User: The target is splicing factor PWI from Botryosphaeriaceae, or possibly one domain of it. The binder is a 69-residue minibinder. Which part of the target does it cover?
Target sequence: MKLLKSTKFPPEFEEKVDTTKVQMDIMKKWIATKIQQILENDDDMVVDFVYNLLDGERYPDPKKLQIALGGFLHEDAPRFVKEFWSLCLSAQSNKDTLGVPRELLEMKKDEMKQDKVRRIHPV
Starting binder: SLNSGESPEVRAARRRKRARVMAEILDEAIAEVQRILDEAGDILDPDTREALENIDLALAVAFDVYRSQ

Co-folded model of the target and the binder:
Amino acid sequence: MKLLKSTKFPPEFEEKVDTTKVQMDIMKKWIATKIQQILENDDDMVVDFVYNLLDGERYPDPKKLQIALGGFLHEDAPRFVKEFWSLCLSAQSNKDTLGVPRELLEMKKDEMKQDKVRRIHPV
Amino acid sequence: SLNSGESPEVRAARRRKRARVMAEILDEAIAEVQRILDEAGDILDPDTREALENIDLALAVAFDVYRSQ
């Protein structure tokens, strides 16, 4: 709690995320990929820690999540939680995306364009 | 009593089985949305067409997630 009061957080952390409006299974996959990239390993211990913090939380607290991850992610914890929160806010604000962040839809759209090009000119 | 006596290996196997079922359901839903877009896309009002295209992409993202488990 002392660290919570002294740490400056991004303004988007004041916006609430209702996880019933977000596809959390998709977000959990993103979390696993991102944490494994940050830690440069496939150890799931920190990933499972994050999943446990989120399980059963309809309205997660991103400030507490960032503080809890500080011991594992150190300087990367603020960037990780900021990106995570931004994706959740995107997911819940777009009614036609079924709770999927717009950013992930755009990545998939771009991926499908590249697959179409490869199939026309296979190696 | 939920998960009482259940090993992590059994829990993981149950999760993978659920993911395969979800991927099959999503694949069928994708085919239905794509059929609507193919058969009626030119006569849909623009807002409805855009919504179906976004739904198609969202289903595809979800399919990838469950297929990868």
């Amino acid at each position: 709690m002392k660290l919570l009061k002294s740490t400056k957080f991004p303004p988007e952390f004041e916006e609430k995320v209702d996880t019933t409006k977000v596809q959390m299974d998709i977000m959990k996959k993103w979390i696993a990929t991102k944490i494994q990239q940050i830690l440069e390993n496939d150890d799931d211990m920190v990933v499972d820690f994050v999943y446990n913090l989120l399980d059963g939380e309809r309205y997660p607290d991103p400030k507490k999540l960032q503080i809890a991850l500080g011991g594992f992610l150190h300087e990367d914890a603020p960037r990780f939680v900021k990106e995570f929160w931004s994706l959740c806010l995107s997911a819940q604000s777009n009614k036609d995306t079924l709770g999927v962040p717009r950013e992930l839809l755009e990545m998939k759209k771009d991926e499908m364009k590249q697959d179409k090009v490869r199939r026309i000119h296979p190696v | 009593s939920l998960n009482s006596g259940e090993s992590p290996e059994v829990r993981a196997a149950r999760r993978r089985k659920r993911a395969r079922v979800m991927a099959e359901i999503l694949d069928e839903a994708i085919a239905e949305v794509q059929r609507i877009l193919d058969e009626a896309g030119d006569i849909l009002d623009p807002d409805t067409r855009e919504a179906l295209e976004n739904i198609d992409l969202a289903l595809a993202v979800a399919f990838d997630v469950y297929r990868s488990q």

Expert: The site combines greasy and charged surface. Target residues Ile26, Leu98, Val100, Leu104, Leu105 and Met112 supply the greasy part, Lys29, Lys108 and Lys109 carry positive charge, and Asp25, Asp96 and Glu111 carry negative charge. The binder's helix 2 lies across it. Structures and outcomes here are all computed, not measured: each substitution's effect is inferred from how a structure prediction model scores the interface.

User: Start near the end of helix 2. If we make Y66P, do we lose affinity?

Expert: Yes, a large loss is predicted, so Tyr66 stays. In the starting design Tyr66 hydrogen-bonds to the target's Asp25 and rests against it. With proline the model can't place the binder with confidence. Proline has no hydroxyl to offer Asp25 and tends to disrupt helices, which probably explains the drop.

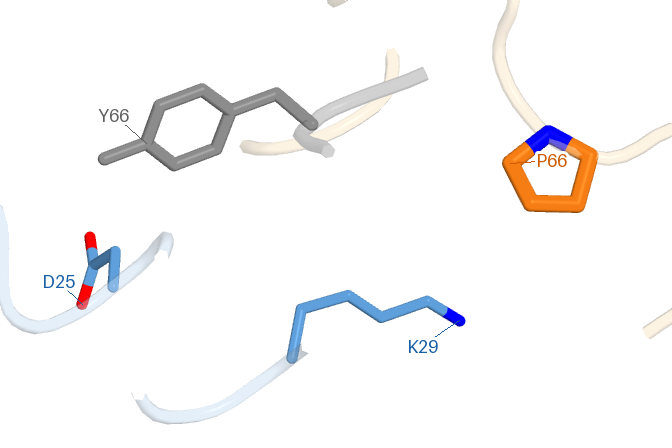
Close-up of Y66P laid onto the earlier design's pose, with the old side chain gray, the new one orange, and the target's Asp25 and Lys29 blue. The close-ups each come from a single predicted structure, whose polar contacts are dashed; the text goes by what most predictions agree on, which may be fewer bonds.

User: If it isn't too much trouble, could you let me know whether D64E, also in helix 2, is likely to hurt the interaction with the target?

Expert: Yes, it likely hurts it, though less drastically, and Asp64 is kept. Asp64 forms a salt bridge with the target's Lys108 while sitting near Glu111, which has the same charge. Glu64 does both as well, but the binder's Val61 loses its contact with Leu104. The extra length of glutamate may suit this spot less; the contacts show only that small change.

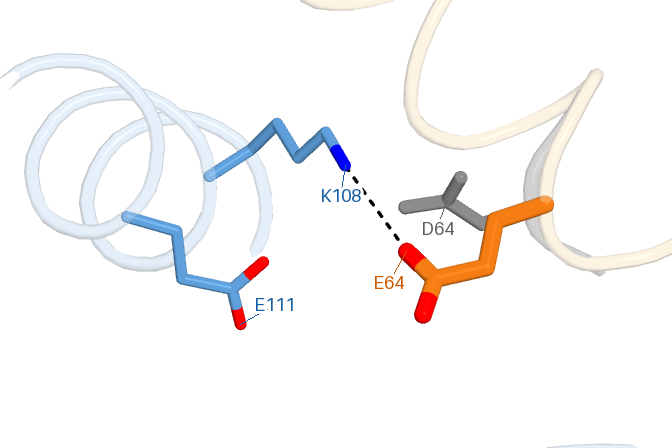
Close-up of D64E beside the target's Lys108 and Glu111.

User: Is A58L/D64E likely to be harmful to binding?

Expert: Yes, likely very harmful, and neither substitution is carried forward. Ala58, mid-helix, nestles against the target's Thr97, Leu98 and Val100. The double variant has no reliable predicted placement. D64E alone costs less than this, so the added leucine probably contributes, perhaps because it is too bulky for the space alanine fills.

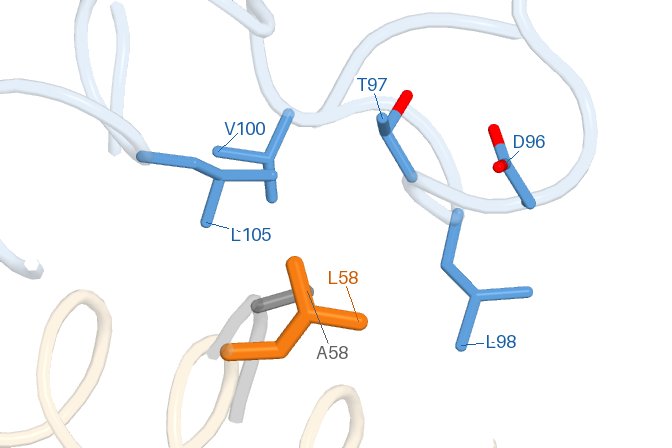
Close-up of A58L near the target's Asp96, Thr97, Leu98, Val100 and Leu105.

User: Thinking about A51V/S68T for the binder, one near the start of helix 2 and one near its end. Worth it?

Expert: Not for binding; essentially no change is expected, and the best design so far remains the starting one. Ala51 only grazes the target's Asp96, while Val51 makes fuller contact. Residue 68 brushes Lys29 either way, and Val61 loses Leu104. Valine has no polar group for the charged Asp96, which may be why more contact brings no predicted gain.

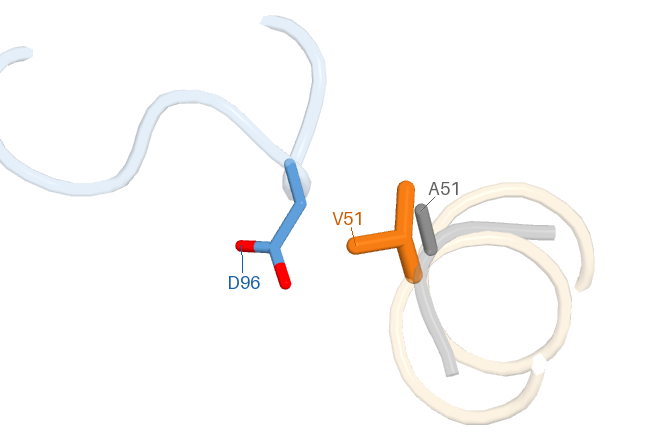
Close-up of A51V beside the target's Asp96.

User: Does the L57I variant enhance binding of the binder to the target?

Expert: No, it is predicted to reduce binding, so Leu57 stays. Leu57 lies against the target's Lys109 and Met112. Ile57 touches Leu105, Lys108 and Lys109 instead, giving up Met112, and Val61 loses both Leu104 and Leu105. The two side chains are equally greasy, so the difference is probably one of shape.

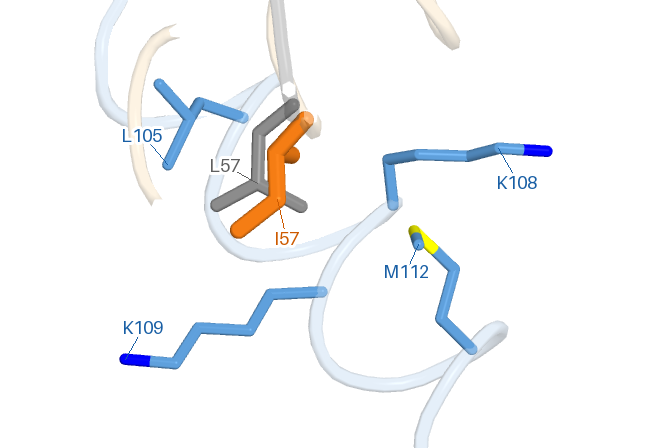
Close-up of L57I among the target's Leu105, Lys108, Lys109 and Met112.

User: If we make L57Y/D64S, do we lose affinity?

Expert: Yes, a steep fall is predicted, and both are dropped. The model no longer settles on a trustworthy interface, so the new contacts can't be read. Serine has no charge to pair with the target's Lys108, a likely part of the problem, but this step can't separate that from the effect of Tyr57.

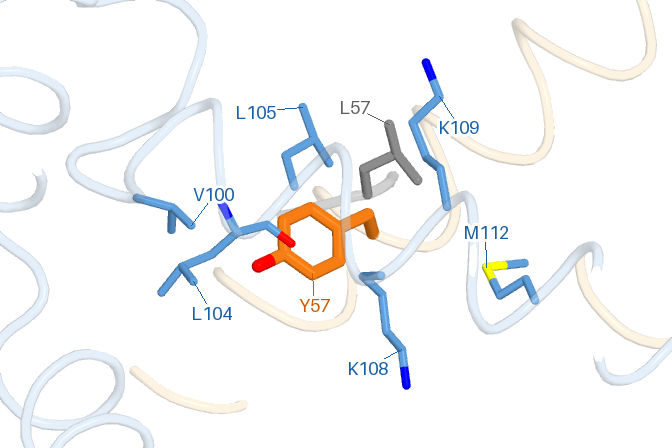
Close-up of L57Y near the target's Val100, Leu104, Leu105, Lys108, Lys109 and Met112.

User: Back at position 51, could you let me know whether A51S is likely to hurt the interaction with the target?

Expert: No, it should actually help, and Ser51 joins the best design so far. Where Ala51 only grazed the target's Asp96, Ser51 hydrogen-bonds to it and sits against it. The binder's Leu59 also gains contact with Leu98. A small polar side chain probably suits the charged Asp96 better than a greasy one.

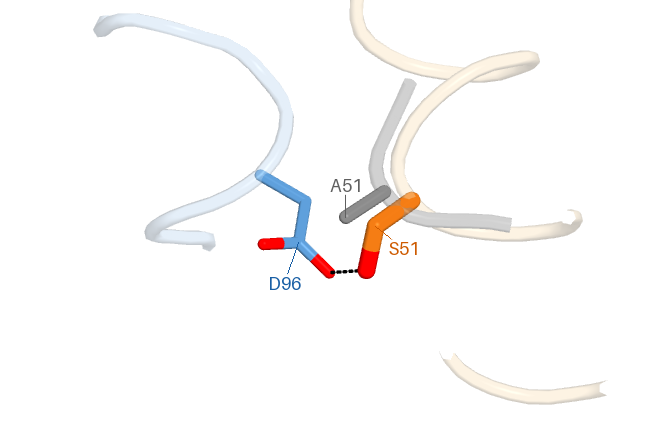
Close-up of A51S beside the target's Asp96.

User: With Ser51 in place, is D64Y likely to be harmful to binding?

Expert: Yes, likely very harmful, so Asp64 stays. The aspartate's salt bridge with the target's Lys108 has no equivalent in tyrosine, which carries no negative charge. That loss probably matters, since the model finds no dependable placement for this variant.

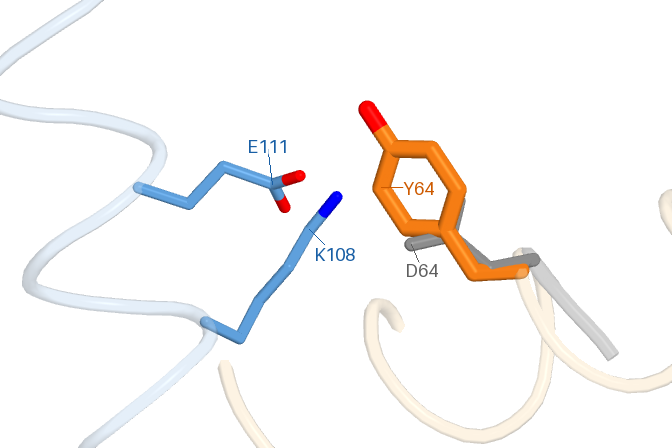
Close-up of D64Y laid onto the earlier design's pose, with the target's Lys108 and Glu111.

User: Thinking about S51G/L57M for the binder. Worth it?

Expert: Probably not; binding is predicted to fall sharply, and Ser51 and Leu57 both remain. Gly51 loses the hydrogen bond and merely skims the target's Asp96. Met57 keeps Leu57's current contacts, Leu105 and Lys109, and adds Met112. The lost hydrogen bond is the likelier culprit, though the pair was not split.

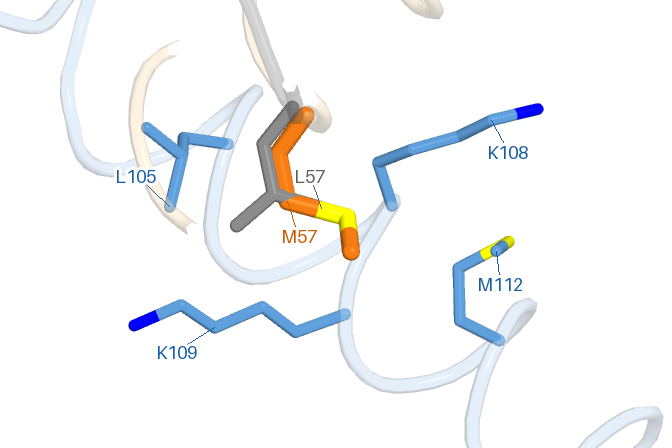
Close-up of L57M among the target's Leu105, Lys108, Lys109 and Met112.

User: Does the V65D variant, toward the end of helix 2, enhance binding of the binder to the target?

Expert: No, it is predicted to reduce binding greatly, and Val65 is kept. Val65 rests against the target's Ile26 and Lys29. Asp65 might have suited the lysine, but a charged group is a poor partner for greasy Ile26, which may be why no convincing interface is predicted.

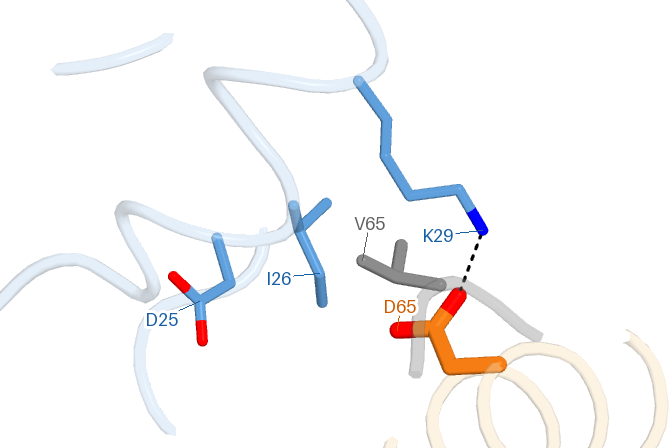
Close-up of V65D near the target's Asp25, Ile26 and Lys29.

User: If we make S51N, do we lose affinity?

Expert: Yes, affinity is predicted to fall, so Ser51 stays. Asn51 loses the hydrogen bond to the target's Asp96 and has only marginal contact with it. Asparagine is polar too, so polarity alone doesn't seem to be enough here; serine's smaller size may be what fits.

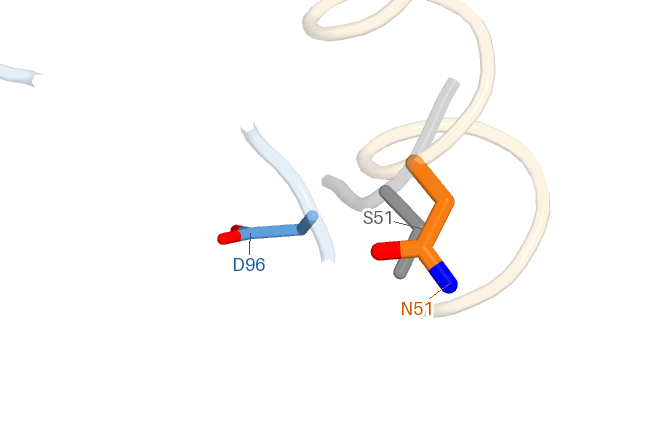
Close-up of S51N beside the target's Asp96.

User: Could you let me know whether L26H/N54T is likely to hurt the interaction with the target? Residue 26 is in helix 1 and 54 is in helix 2.

Expert: No, it should help, and both substitutions are carried forward. The binder's residue 26 has no lasting contact with the target before or after. Asn54 lies against the target's Asp96, and Thr54 touches both Asp96 and Thr97. That extra contact may underlie the gain, but the two were not tested separately.

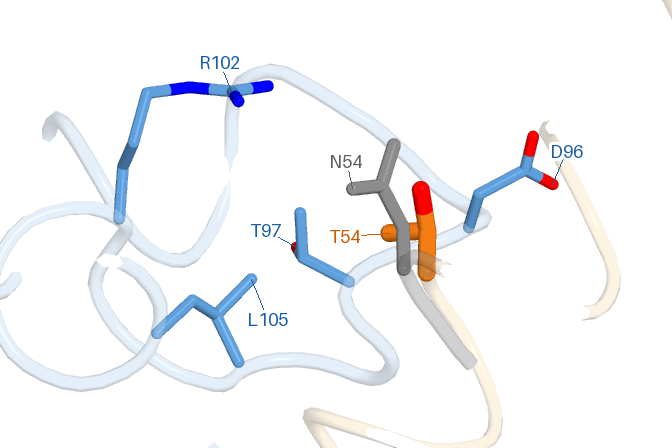
Close-up of N54T near the target's Asp96, Thr97, Arg102 and Leu105.

User: Now with His26 and Thr54 included, is T54N/D64T/S68Q likely to be harmful to binding?

Expert: Yes, likely very harmful, and all three are rejected. T54N restores the original asparagine, giving up a side chain that touches the target's Asp96 and Thr97. Residue 68 only brushes Lys29. Thr64 lacks the charge that pairs with Lys108, which is probably a major part of the loss, but with three changes and no confident placement the shares can't be assigned.

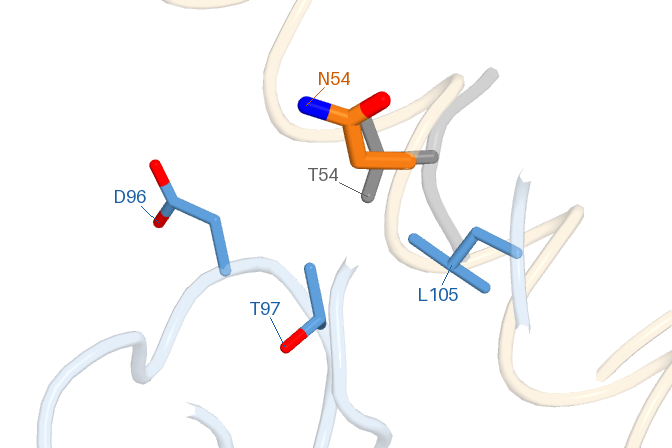
Close-up of T54N near the target's Asp96, Thr97 and Leu105.

User: Thinking about I55H/L59Y for the binder, both in helix 2. Worth it?

Expert: Probably not; a large drop in binding is predicted, and Ile55 and Leu59 stay. Ile55 contacts the target's Asp96 and Leu98, and Leu59 also leans on Leu98. The variant's interface can't be modelled with confidence. Histidine and tyrosine are both more polar than the residues they replace, probably a poor match for Leu98, though neither was tried alone.

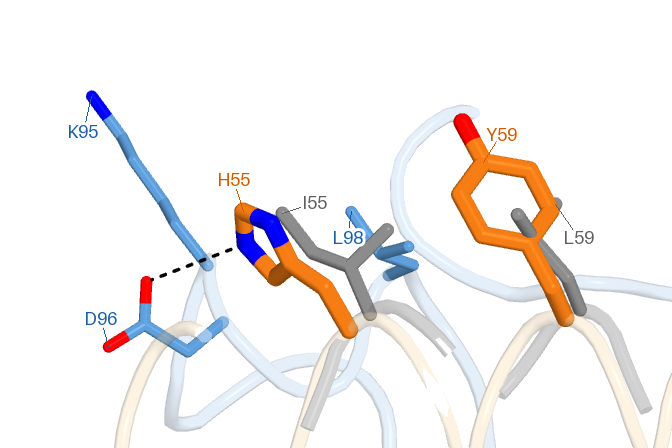
Close-up of I55H/L59Y near the target's Lys95, Asp96 and Leu98.

User: Does the A62I/Y66A variant enhance binding of the binder to the target?

Expert: No, it is predicted to reduce binding strongly, so neither is kept. Ala62 grazes the target's Gln23 and Ile26; Ile62 sits firmly against Gln23, Leu98 and Val100. Ala66, however, loses all lasting contact, including the hydrogen bond to Asp25. Val65 swaps Lys29 for Asp25, and Val61 loses Leu104. The missing hydrogen bond probably outweighs the new greasy contacts, though Ile62 may also do harm.

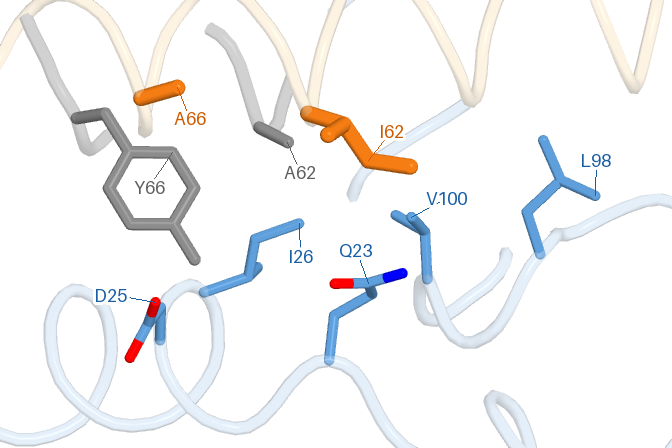
Close-up of A62I/Y66A near the target's Gln23, Asp25, Ile26, Leu98 and Val100.

User: If we make S4P/R15L/D56Y, in the first loop, helix 1 and helix 2, do we lose affinity?

Expert: No, we are predicted to gain it, and all three enter the best design so far. Residues 4 and 15 have no steady contact with the target before or after. Asp56 has none either, but Tyr56 lies against the target's Met112. An aromatic ring beside greasy methionine is a plausible source of the gain, although the other two could contribute indirectly.

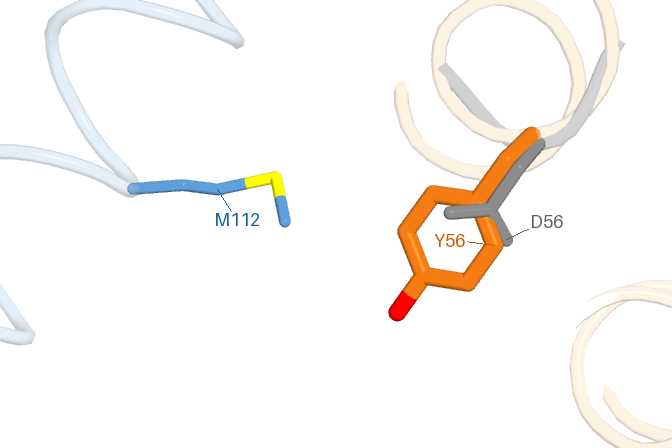
Close-up of D56Y beside the target's Met112.

User: With those three in place, could you let me know whether Y56F/D64A is likely to hurt the interaction with the target?

Expert: Yes, it likely hurts it badly, so Tyr56 and Asp64 stay. No reliable interface is predicted. Ala64 cannot form the salt bridge with the target's Lys108, the likelier cause, since Phe56 keeps an aromatic ring for Met112. Y56F alone remains untested.

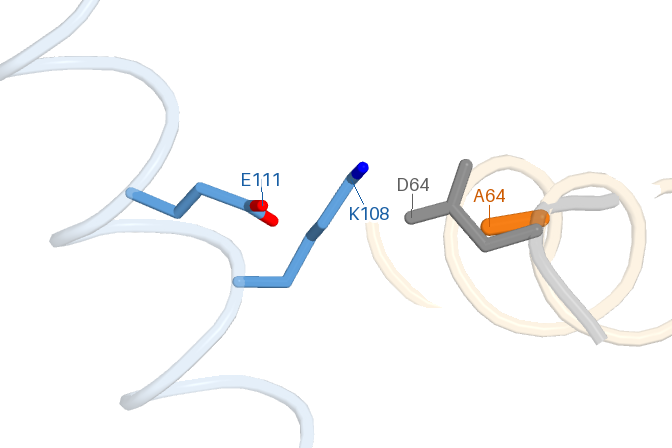
Close-up of D64A beside the target's Lys108 and Glu111.

User: Is S1K/Y56R/L57Q likely to be harmful to binding? Residue 1 is in the first loop.

Expert: Yes, likely very harmful, and none of the three is adopted. Ser1 barely reaches the target's Asp55. Tyr56 rests on Met112, and Leu57 on Lys108 and Lys109. Replacing two largely greasy contacts with polar or charged side chains probably weakens this patch, but the model offers no firm placement and the changes can't be separated.

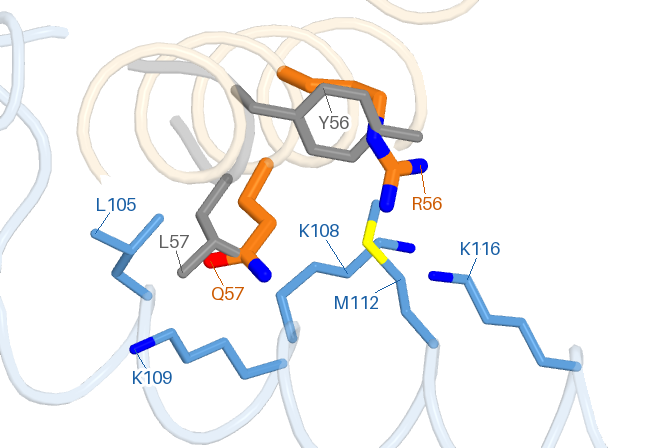
Close-up of L57Q/Y56R near the target's Leu105, Lys108, Lys109, Met112 and Lys116.

User: Thinking about A62L/D64K for the binder. Worth it?

Expert: Probably not; binding is predicted to fall steeply, and both are discarded. Leu62 gains solid contact with the target's Gln23, Ile26 and Val100. Lys64 loses the salt bridge with Lys108 and only skirts Glu111. Elsewhere Ile55 loses Asp96, Ala58 loses Thr97 and Val61 loses Val100. Placing a positive charge near Lys108 is probably unfavorable, though Leu62 may share the blame.

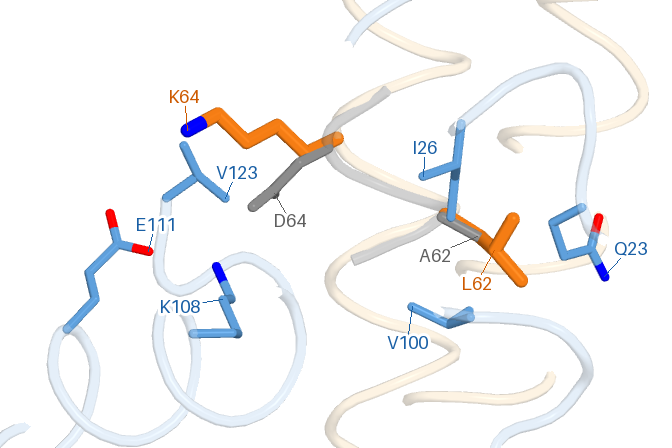
Close-up of A62L/D64K near the target's Gln23, Ile26, Val100, Lys108, Glu111 and Val123.

User: Which design stands as the best overall?

Expert: The one carrying S4P, R15L, L26H, A51S, N54T and D56Y, predicted to bind far better than the start. Its modelled interface is confident and also shows a salt bridge between the binder's Arg18, in helix 1, and the target's Asp25.
Final binder: SLNPGESPEVRAARLRKRARVMAEIHDEAIAEVQRILDEAGDILDPDTRESLETIYLALAVAFDVYRSQ

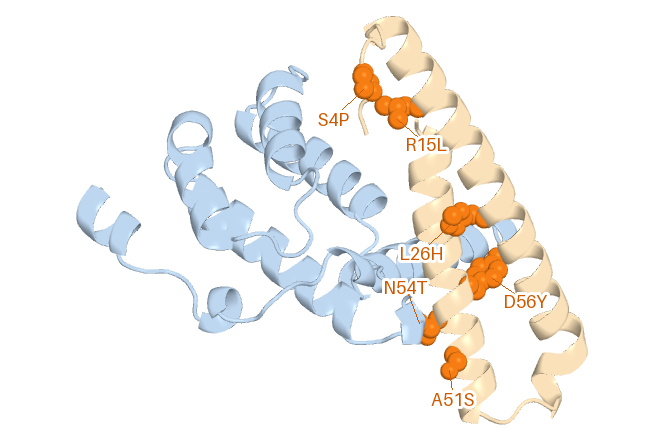
The whole final complex, with the target pale blue, the binder pale orange, and the side chains that differ from the start as orange spheres.

User: So what does this target want from a binder?

Expert: The predictions favor a helix that matches each part of the site in turn. Facing the target's Asp96, position 51 wants a small polar side chain: serine did better than alanine, valine or asparagine. Threonine at 54 looks favorable beside Asp96 and Thr97, though it arrived with L26H.

Along the middle, keep greasy side chains at 55, 57 and 59. At 57, leucine is favored over isoleucine; methionine, tyrosine and glutamine appeared only in failed combinations. Tyrosine at 56 seems to suit Met112, with the caveat that it came with two other changes. Position 58 probably needs to stay small. Larger residues at 62 gained contacts but appeared only in failed pairs, so their own effect is unknown.

Position 64 wants aspartate, to pair with Lys108. Glutamate keeps that pairing but is predicted to be weaker, tyrosine alone is much worse, and every combination that removed the negative charge also failed. At 65, keep valine against Ile26 and avoid aspartate. At 66, keep tyrosine for its hydrogen bond to Asp25: proline fails alone, and alanine fails alongside A62I. Above all, the predictions warn against trading these specific polar pairings for extra greasy contact.